Mutations in an antibody Fv modelled against a gamma-glutamylcyclotransferase family protein

The target is a gamma-glutamylcyclotransferase family protein from Calditerrivibrio nitroreducens, possibly a single domain of it. The site spans helical segments, neighbouring loops and a little strand surface, and offers aromatic, aliphatic and charged side chains.

Target sequence: MKGALDTVEETKEKIFVYGTLKKGKQFNYLLSKAKFIGDAETVERYSLYFDGIPYLVKSDEVSYVKGEVYDIDSEMLKMIDAFEDHPNYYVREKIKVKLTGGDILSVWAYFFPEKRGKLIETGEY

Starting Fv: VH: QVQLQQSGPEDVKPGASVKISCKASGYNSDMDYYFWNWVKQSPGKGLEWLAHIFSGIKPFYNPSLKSRATLTVDKSSSTVYLELRSLTSEDSSVYYCARDNLKKPEGPENYWGQGTTVTVSS VL: DIVMTQTPSSLPVSLGDQASISCRSSQSLSSYEGVNFLEWYLQKPGQSPKLLIYKASNRFSGVPDRFSGSGSGTDFTLKISRVEAEDLGIYYCFQTVSPPYTFGAGTKLELK

The two are predicted to dock like this:
Amino acid sequence: MKGALDTVEETKEKIFVYGTLKKGKQFNYLLSKAKFIGDAETVERYSLYFDGIPYLVKSDEVSYVKGEVYDIDSEMLKMIDAFEDHPNYYVREKIKVKLTGGDILSVWAYFFPEKRGKLIETGEY
Amino acid sequence: QVQLQQSGPEDVKPGASVKISCKASGYNSDMDYYFWNWVKQSPGKGLEWLAHIFSGIKPFYNPSLKSRATLTVDKSSSTVYLELRSLTSEDSSVYYCARDNLKKPEGPENYWGQGTTVTVSS
Amino acid sequence: DIVMTQTPSSLPVSLGDQASISCRSSQSLSSYEGVNFLEWYLQKPGQSPKLLIYKASNRFSGVPDRFSGSGSGTDFTLKISRVEAEDLGIYYCFQTVSPPYTFGAGTKLELK
Repeated sequence: MKGALDTVEETKEKIFVYGTLKKGKQFNYLLSKAKFIGDAETVERYSLYFDGIPYLVKSDEVSYVKGEVYDIDSEMLKMIDAFEDHPNYYVREKIKVKLTGGDILSVWAYFFPEKRGKLIETGEY
Repeated sequence: QVQLQQSGPEDVKPGASVKISCKASGYNSDMDYYFWNWVKQSPGKGLEWLAHIFSGIKPFYNPSLKSRATLTVDKSSSTVYLELRSLTSEDSSVYYCARDNLKKPEGPENYWGQGTTVTVSS
Repeated sequence: DIVMTQTPSSLPVSLGDQASISCRSSQSLSSYEGVNFLEWYLQKPGQSPKLLIYKASNRFSGVPDRFSGSGSGTDFTLKISRVEAEDLGIYYCFQTVSPPYTFGAGTKLELK
């Protein structure tokens, strides 16, 4: 009998982090068990705002946002969803990012529905 | 408002373990969206931040604990625990729990437990 | 670890005096856009610490306006414009930039 244990729970996910979860930032330790894949920037332009923490917003296409990609499992995705208060605060969506080496990946990123605070014109927090 | 109620005083011998509790009650006592901190105060040494835990997962421990501490959360009882092992007289202190929302910038919190005195004596 | 250095360790005052407490950090407490992750606490005898100032200069709800915080980067100051008896106790600065988070050693505000 083919088991339900072949399910999505063991499927690896990729996350793009652009804020307080980045290396050297306040909450990077939450990713200590995750595999770092590399530095990346978004393929499409978005806008990055700052009001105490950064807010990634789709509506203004200002910059290619710079960040980092990690491999995570479903348990870690659940924990990061709680950390981001998804979907009540940030809402995660799949986007394309380009690694420093040129590879393009489909990754989760956390968006805020409205601009908040001051624009980060460079796209880098 | 949230209130944090800690377990009572502990008198123990060197080498023992203690497990201190911190129970959250009142409005908005959900454990998942807050950082739960422990702070030590030794006589004459002021305050030392020990550790925090988020969402019952991913504690961070001050290296000064030398891997002798464990933070856990029981979400069903809204209680955070600090276990300290291999106690010495240097662990004789008052231990505070505190809640904060470091993640969100909307406003700080100022919820502290009343403190738990641990006395380690031979 | 970020080392937090408070001066003075003891500050004797008369009621009505202005008081000033310094806190220096071994590393910048600034984030992007100049937000400083520095807090001030007061601990009165027999009580838990109480938040006075967050983000270096913002008074917490209910804190009297005689308390003010200033500074940025590595240098911070807490001022009390007119000391009252209820202000006596031990003041701590505290950084939340990166764990392990660290307190200063404290400044005891006491009557002459």

All structures and effects described here come from prediction rather than measurement, and real binding may differ. Numbering runs sequentially along each chain, not by an antibody scheme. Binder residues are marked VH or VL; unmarked residues belong to the target. Each variant is made from and compared with the reference, the best design so far, which is initially the starting Fv.

Variant 1. VH Phe54→Asp replaces a CDR-H2 ring that rests on Ala82 and Phe83. The variant ranks far worse, and no reliable complex emerges. A short carboxylate probably cannot cover this nonpolar helical surface and is costly to bury there.

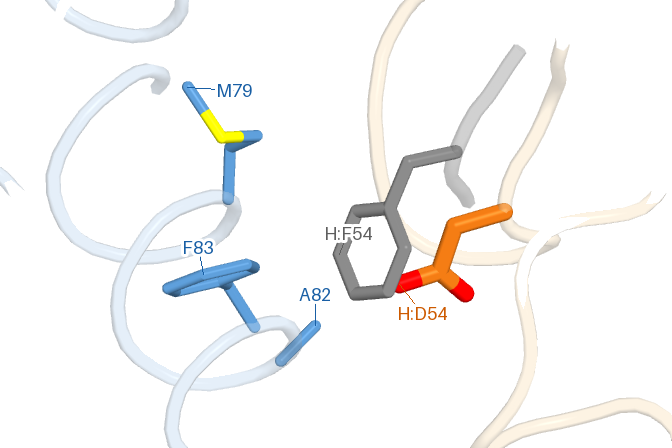
VH Phe54→Asp beside Met79, Ala82 and Phe83, with the old side chain gray, the new one orange and target residues blue. Dashes in these pictures mark polar contacts in a single prediction; the text counts only contacts that most of the models share.

Variant 2. VH Phe35→Glu alters a CDR-H1 residue lying against Phe27 and Phe83. The mutation is predicted to be severely damaging, leaving the binding mode uncertain. The likely cause is a charge placed where aromatic rings previously met.

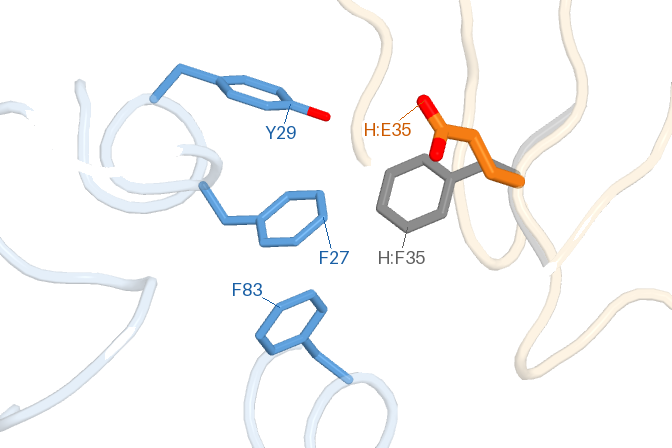
VH Phe35→Glu, overlaid on the reference pose, with Phe27, Tyr29 and Phe83.

Variant 3. VH Ile57→Val shortens a side chain touching Met79, while VL Thr96→Leu changes a residue whose backbone hydrogen-bonds to Gln26. The pair is predicted to be tolerated, but without a gain it is not kept. Both contacts persist, and VH Leu102 now meets Phe27. Valine remains hydrophobic, and a backbone bond can survive a change of side chain, which may explain the neutral result.

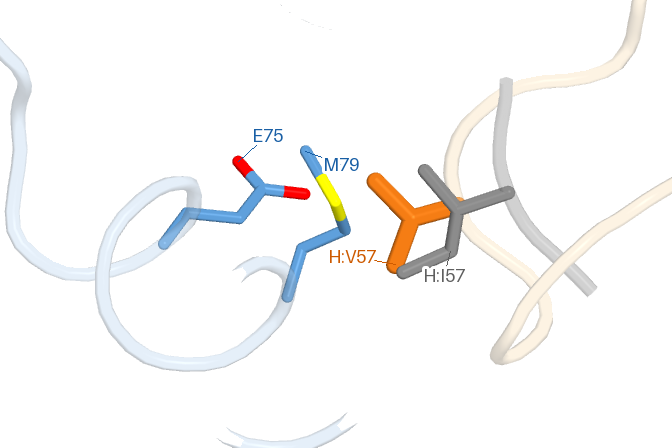
VH Ile57→Val with Glu75 and Met79.

Variant 4. VH Phe54→Trp enlarges the ring on Ala82 and Phe83, and VL Ser31→Ala changes a residue with no consistent target contact. This is a much poorer predicted binder, with no dependable placement on the target. The indole may be too bulky for the space, although the VL mutation could also contribute.

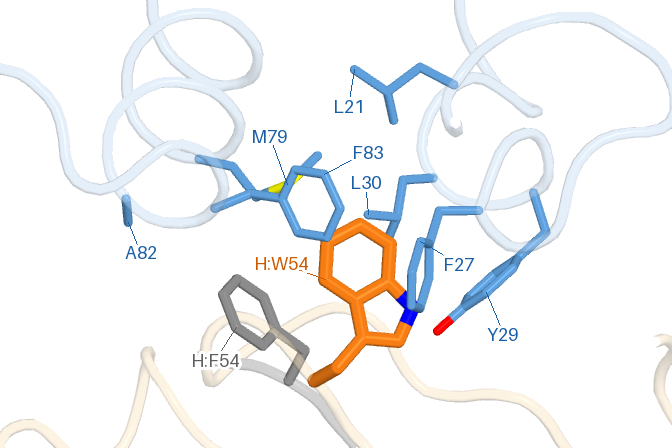
VH Phe54→Trp, overlaid on the reference pose, with nearby residues including Met79, Ala82 and Phe83.

Variant 5. VL Phe37→Leu replaces a CDR-L1 ring that makes no lasting contact with the target. The variant ranks better and becomes the reference. VL Leu37 settles against Gln26, and VH Leu102 meets Phe27. The latter contact also appeared in variant 3 without benefit, so a better fit of the smaller side chain beside Gln26 is the likelier explanation.

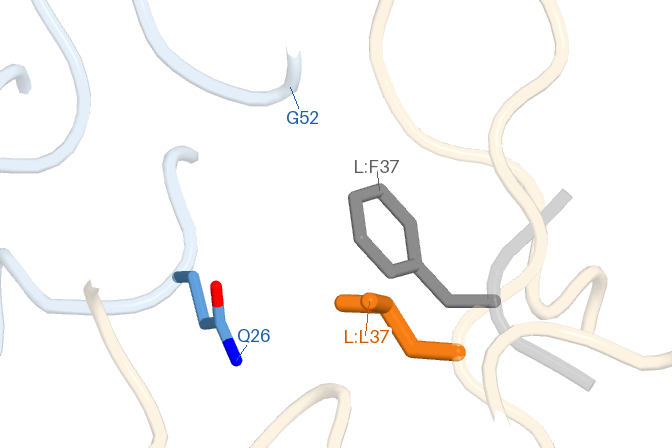
VL Phe37→Leu with Gln26 and Gly52.

Variant 6. VH Phe35→Ile puts a branched aliphatic residue in place of the ring contacting Phe27 and Phe83. It ranks far worse, and the complex is no longer predicted with confidence. Since isoleucine is nonpolar, the loss seen with glutamate probably involves shape as well as charge.

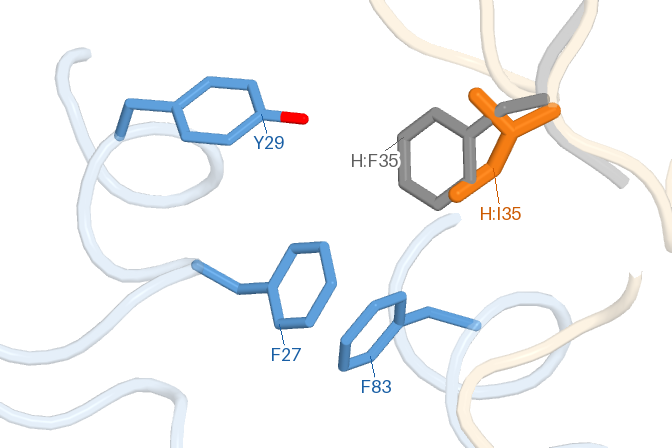
VH Phe35→Ile with Phe27, Tyr29 and Phe83.

Variant 7. VH Phe35→Leu offers Phe27 and Phe83 a differently branched side chain. The result is a far poorer predicted binder. VH Leu35 holds no stable target contact, VH Phe54 loses Met79, VH Lys58 loses Leu30, and VH Pro105 shifts from Ile53 to Asp51 and Arg116. Taken together, the substitutions at VH 35 suggest that the reach and flat face of phenylalanine are needed.

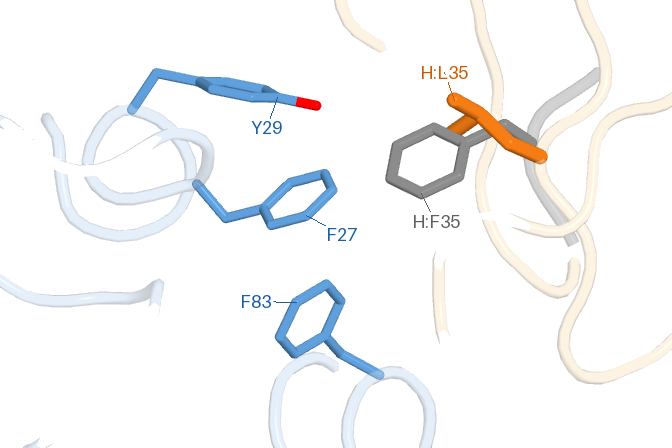
VH Phe35→Leu with Phe27, Tyr29 and Phe83.

Variant 8. VH Lys58→Phe replaces a residue that touches Leu30 and hydrogen-bonds to Ser32; VH Lys104→Arg replaces one that forms a salt bridge with Asp85. The combination is predicted to be advantageous, and both mutations enter the reference. VH Phe58 nestles among Leu30, Met76, Met79, Ile80 and Phe83, while VH Arg104 keeps the salt bridge and reaches Tyr89. VH Tyr33 gains a hydrogen bond to Asp85, although it and VH Phe54 lose contact with Ala82. Covering the hydrophobic patch is a plausible benefit, but neither mutation can be credited alone.

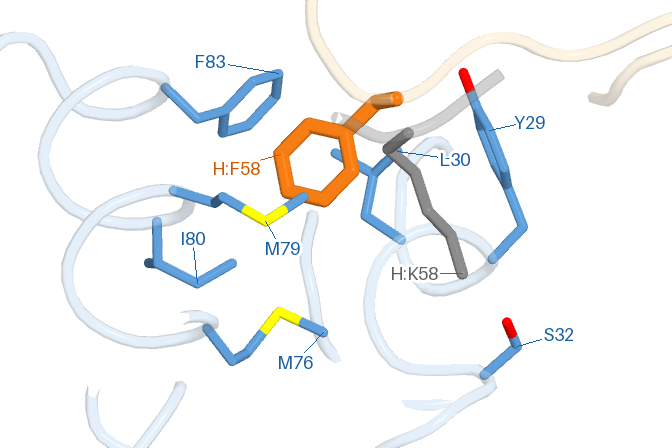
VH Lys58→Phe with surrounding residues including Leu30, Met76, Met79, Ile80 and Phe83.

Variant 9. VH Arg104→Leu removes the CDR-H3 charge that pairs with Asp85 alongside Tyr89. This variant ranks worse. Leucine still touches Tyr89, but the salt bridge is gone and the CDR-H2 contacts rearrange. Nonpolar contact apparently does not replace a positive partner for Asp85.

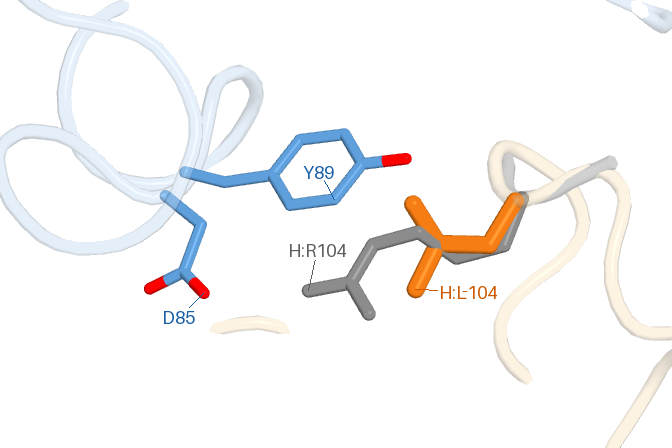
VH Arg104→Leu with Asp85 and Tyr89.

Variant 10. VH Leu102→Tyr and VL Pro99→Ala change residues that lean on Phe27 and Tyr29, respectively. Together they are predicted to be strongly damaging. VH Tyr102 only grazes Gln26 and Phe27, whereas VL Ala99 retains its contact with Tyr29. The larger tyrosine may fit poorly, or losing proline may loosen CDR-L3; the effects cannot be separated.

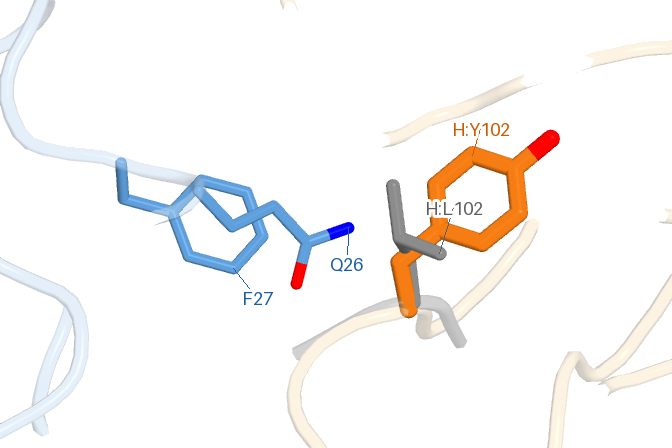
VH Leu102→Tyr with Gln26 and Phe27.

Variant 11. VL Ser31→Glu lengthens a CDR-L1 residue that just brushes Tyr125. The variant is a much better predicted binder and takes over as the reference. VL Glu31 lies along Lys25, Gln26 and Tyr125, hydrogen-bonding to Tyr125 and the Gln26 backbone, while its own backbone bonds to Lys25. Glutamate seems to reach polar partners that serine cannot, tying this loop to the target. Across the interface, VH Tyr33 and VH Phe54 regain Ala82, and VH Phe58 loses Leu30 and Phe83.

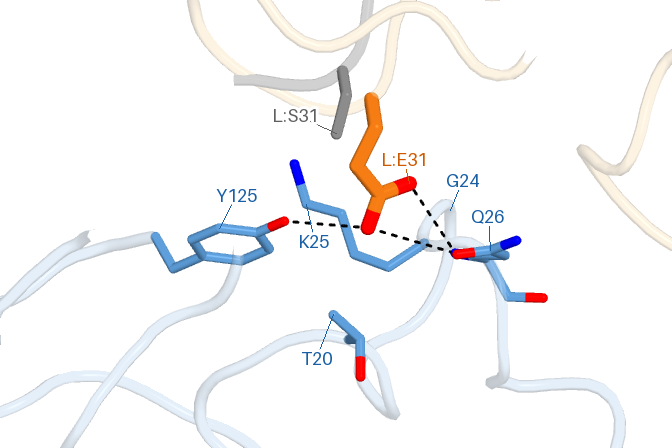
VL Ser31→Glu with nearby residues including Lys25, Gln26 and Tyr125.

Variant 12. VL Val97→Thr adds a hydroxyl to a position in glancing contact with Gln26. The ranking is essentially unchanged, and the reference stands. Threonine only skims Lys25 and Gln26, so this similarly sized residue is probably too peripheral to matter.

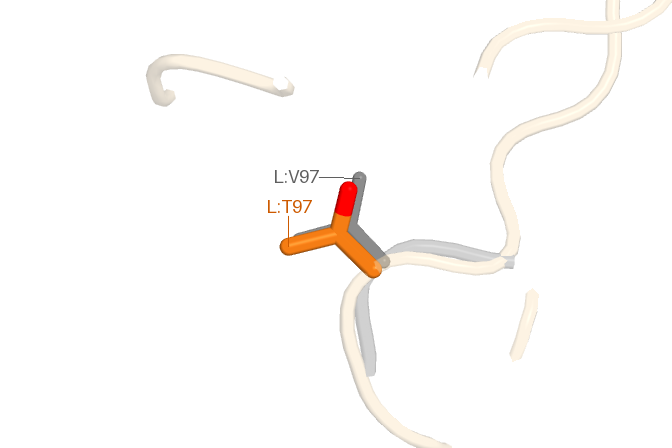
VL Val97→Thr, with no target residue close enough to be drawn.

Variant 13. VH Asp32→Asn neutralises a residue in marginal contact with Ala82, and VL Leu37→Ser shrinks the one against Gln26. A poorer predicted binder results. VH Asn32 has no persistent contact, VL Ser37 scarcely reaches Gln26, and VH Tyr33 loses its packing against Ala82 and Asp85. Serine may be too small where phenylalanine was perhaps too large, though the VH mutation may share responsibility.

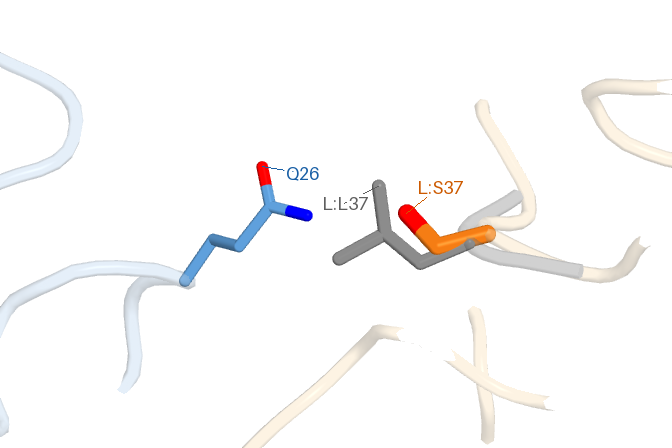
VL Leu37→Ser with Gln26.

Variant 14. VH Phe58→Tyr adds a hydroxyl to the ring now lying on Glu75 and Met79. The change is predicted to be tolerated and is not carried forward. VH Tyr58 contacts Met76 and Met79, and VH Lys103 gains contact with Ile53 and a salt bridge to Glu84, without net benefit. Either ring appears able to cover this helix.

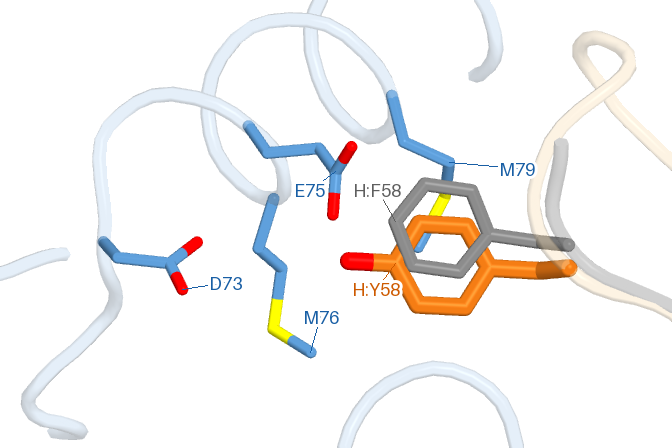
VH Phe58→Tyr with Asp73, Glu75, Met76 and Met79.

Variant 15. VL Tyr32→Glu replaces a ring set against Phe50, Ile120 and Tyr125, and VL Tyr101→Asp removes a hydrogen-bond partner of Tyr29. The variant ranks far worse. VL Glu32 forms a salt bridge with Lys25 instead, VL Asp101 loses steady contact, and VH Arg104 no longer pairs with Asp85. The new ion pair probably cannot repay the lost aromatic packing, but neither mutation is tested alone.

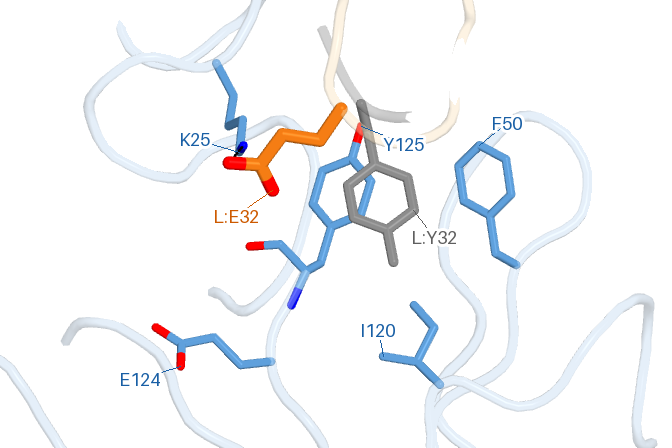
VL Tyr32→Glu with nearby residues including Lys25, Phe50, Ile120 and Tyr125.

Variant 16. VL Pro99→Met puts a flexible side chain in place of the proline against Tyr29. The variant ranks about level with the reference, which is retained. Methionine preserves the contact, so proline itself seems dispensable. The bond from VL Tyr101 to Tyr29 disappears without evident cost, which tentatively points to VL Tyr32 as the greater loss in variant 15.

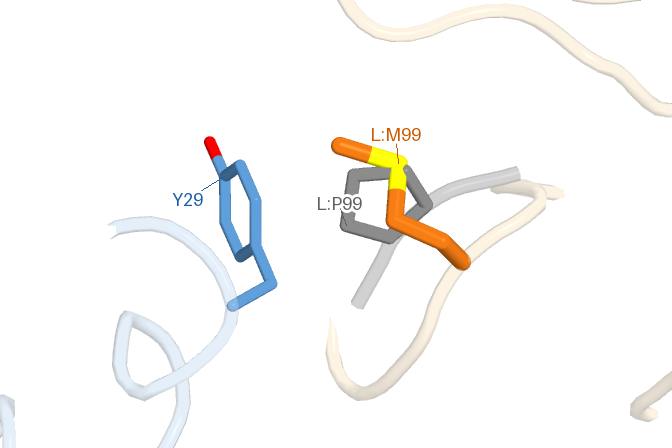
VL Pro99→Met with Tyr29.

Variant 17. VH Lys103→Arg changes a residue that lies along Phe27 and Phe83 and hydrogen-bonds to the backbones of Ala82 and Phe83. The mutation is predicted to be neutral and is not adopted. Arginine keeps both aromatic contacts and the Phe83 bond, loses the Ala82 bond, and adds Ile53 and a salt bridge to Glu84. These gains and losses may roughly cancel.

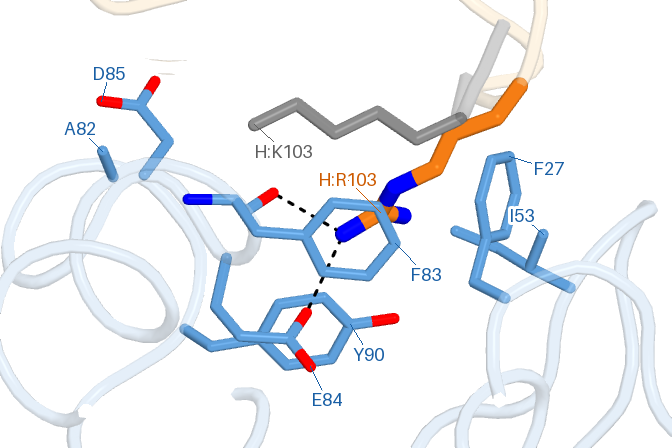
VH Lys103→Arg with surrounding residues including Phe27, Ile53, Ala82, Phe83 and Glu84.

The best design overall is variant 11, which carries VH Lys58→Phe, VH Lys104→Arg, VL Ser31→Glu and VL Phe37→Leu. It is a far better predicted binder than the starting Fv, and its interface is modelled with confidence.

Final Fv: VH: QVQLQQSGPEDVKPGASVKISCKASGYNSDMDYYFWNWVKQSPGKGLEWLAHIFSGIFPFYNPSLKSRATLTVDKSSSTVYLELRSLTSEDSSVYYCARDNLKRPEGPENYWGQGTTVTVSS VL: DIVMTQTPSSLPVSLGDQASISCRSSQSLSEYEGVNLLEWYLQKPGQSPKLLIYKASNRFSGVPDRFSGSGSGTDFTLKISRVEAEDLGIYYCFQTVSPPYTFGAGTKLELK

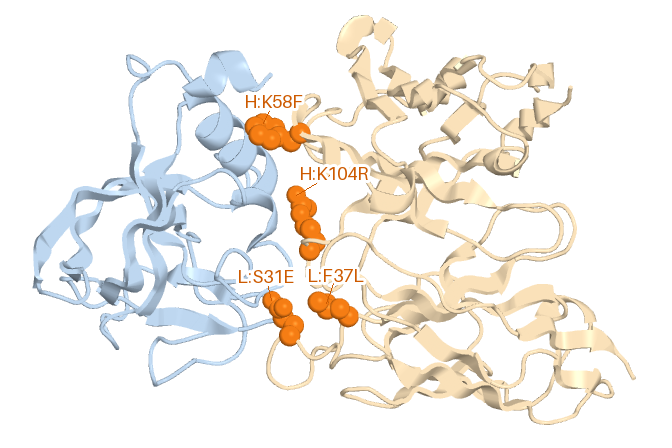
The final complex, with the target pale blue, the Fv pale orange and side chains that differ from the start shown as orange spheres.

Against this target, the predictions favor aromatic coverage of the hydrophobic surface around Phe27, Met79, Ala82 and Phe83. This means phenylalanine at VH 35 and VH 54, supported by phenylalanine or tyrosine at VH 58. Beside that core, they favor a positive charge at VH 104 for Asp85, and either lysine or arginine at VH 103. On the VL side, they favor glutamate at position 31 for hydrogen bonds with Lys25, Gln26 and Tyr125, and leucine at position 37 against Gln26. Keeping VL Tyr32 and VH Leu102 also appears prudent, although that evidence comes from paired mutations. VH 57 and VL 96, 97 and 99 tolerate some variation. The predictions argue against acidic residues in the aromatic core, aliphatic replacements at VH 35, loss of the charge at VH 104 and, less certainly, larger rings at VH 54 or VH 102.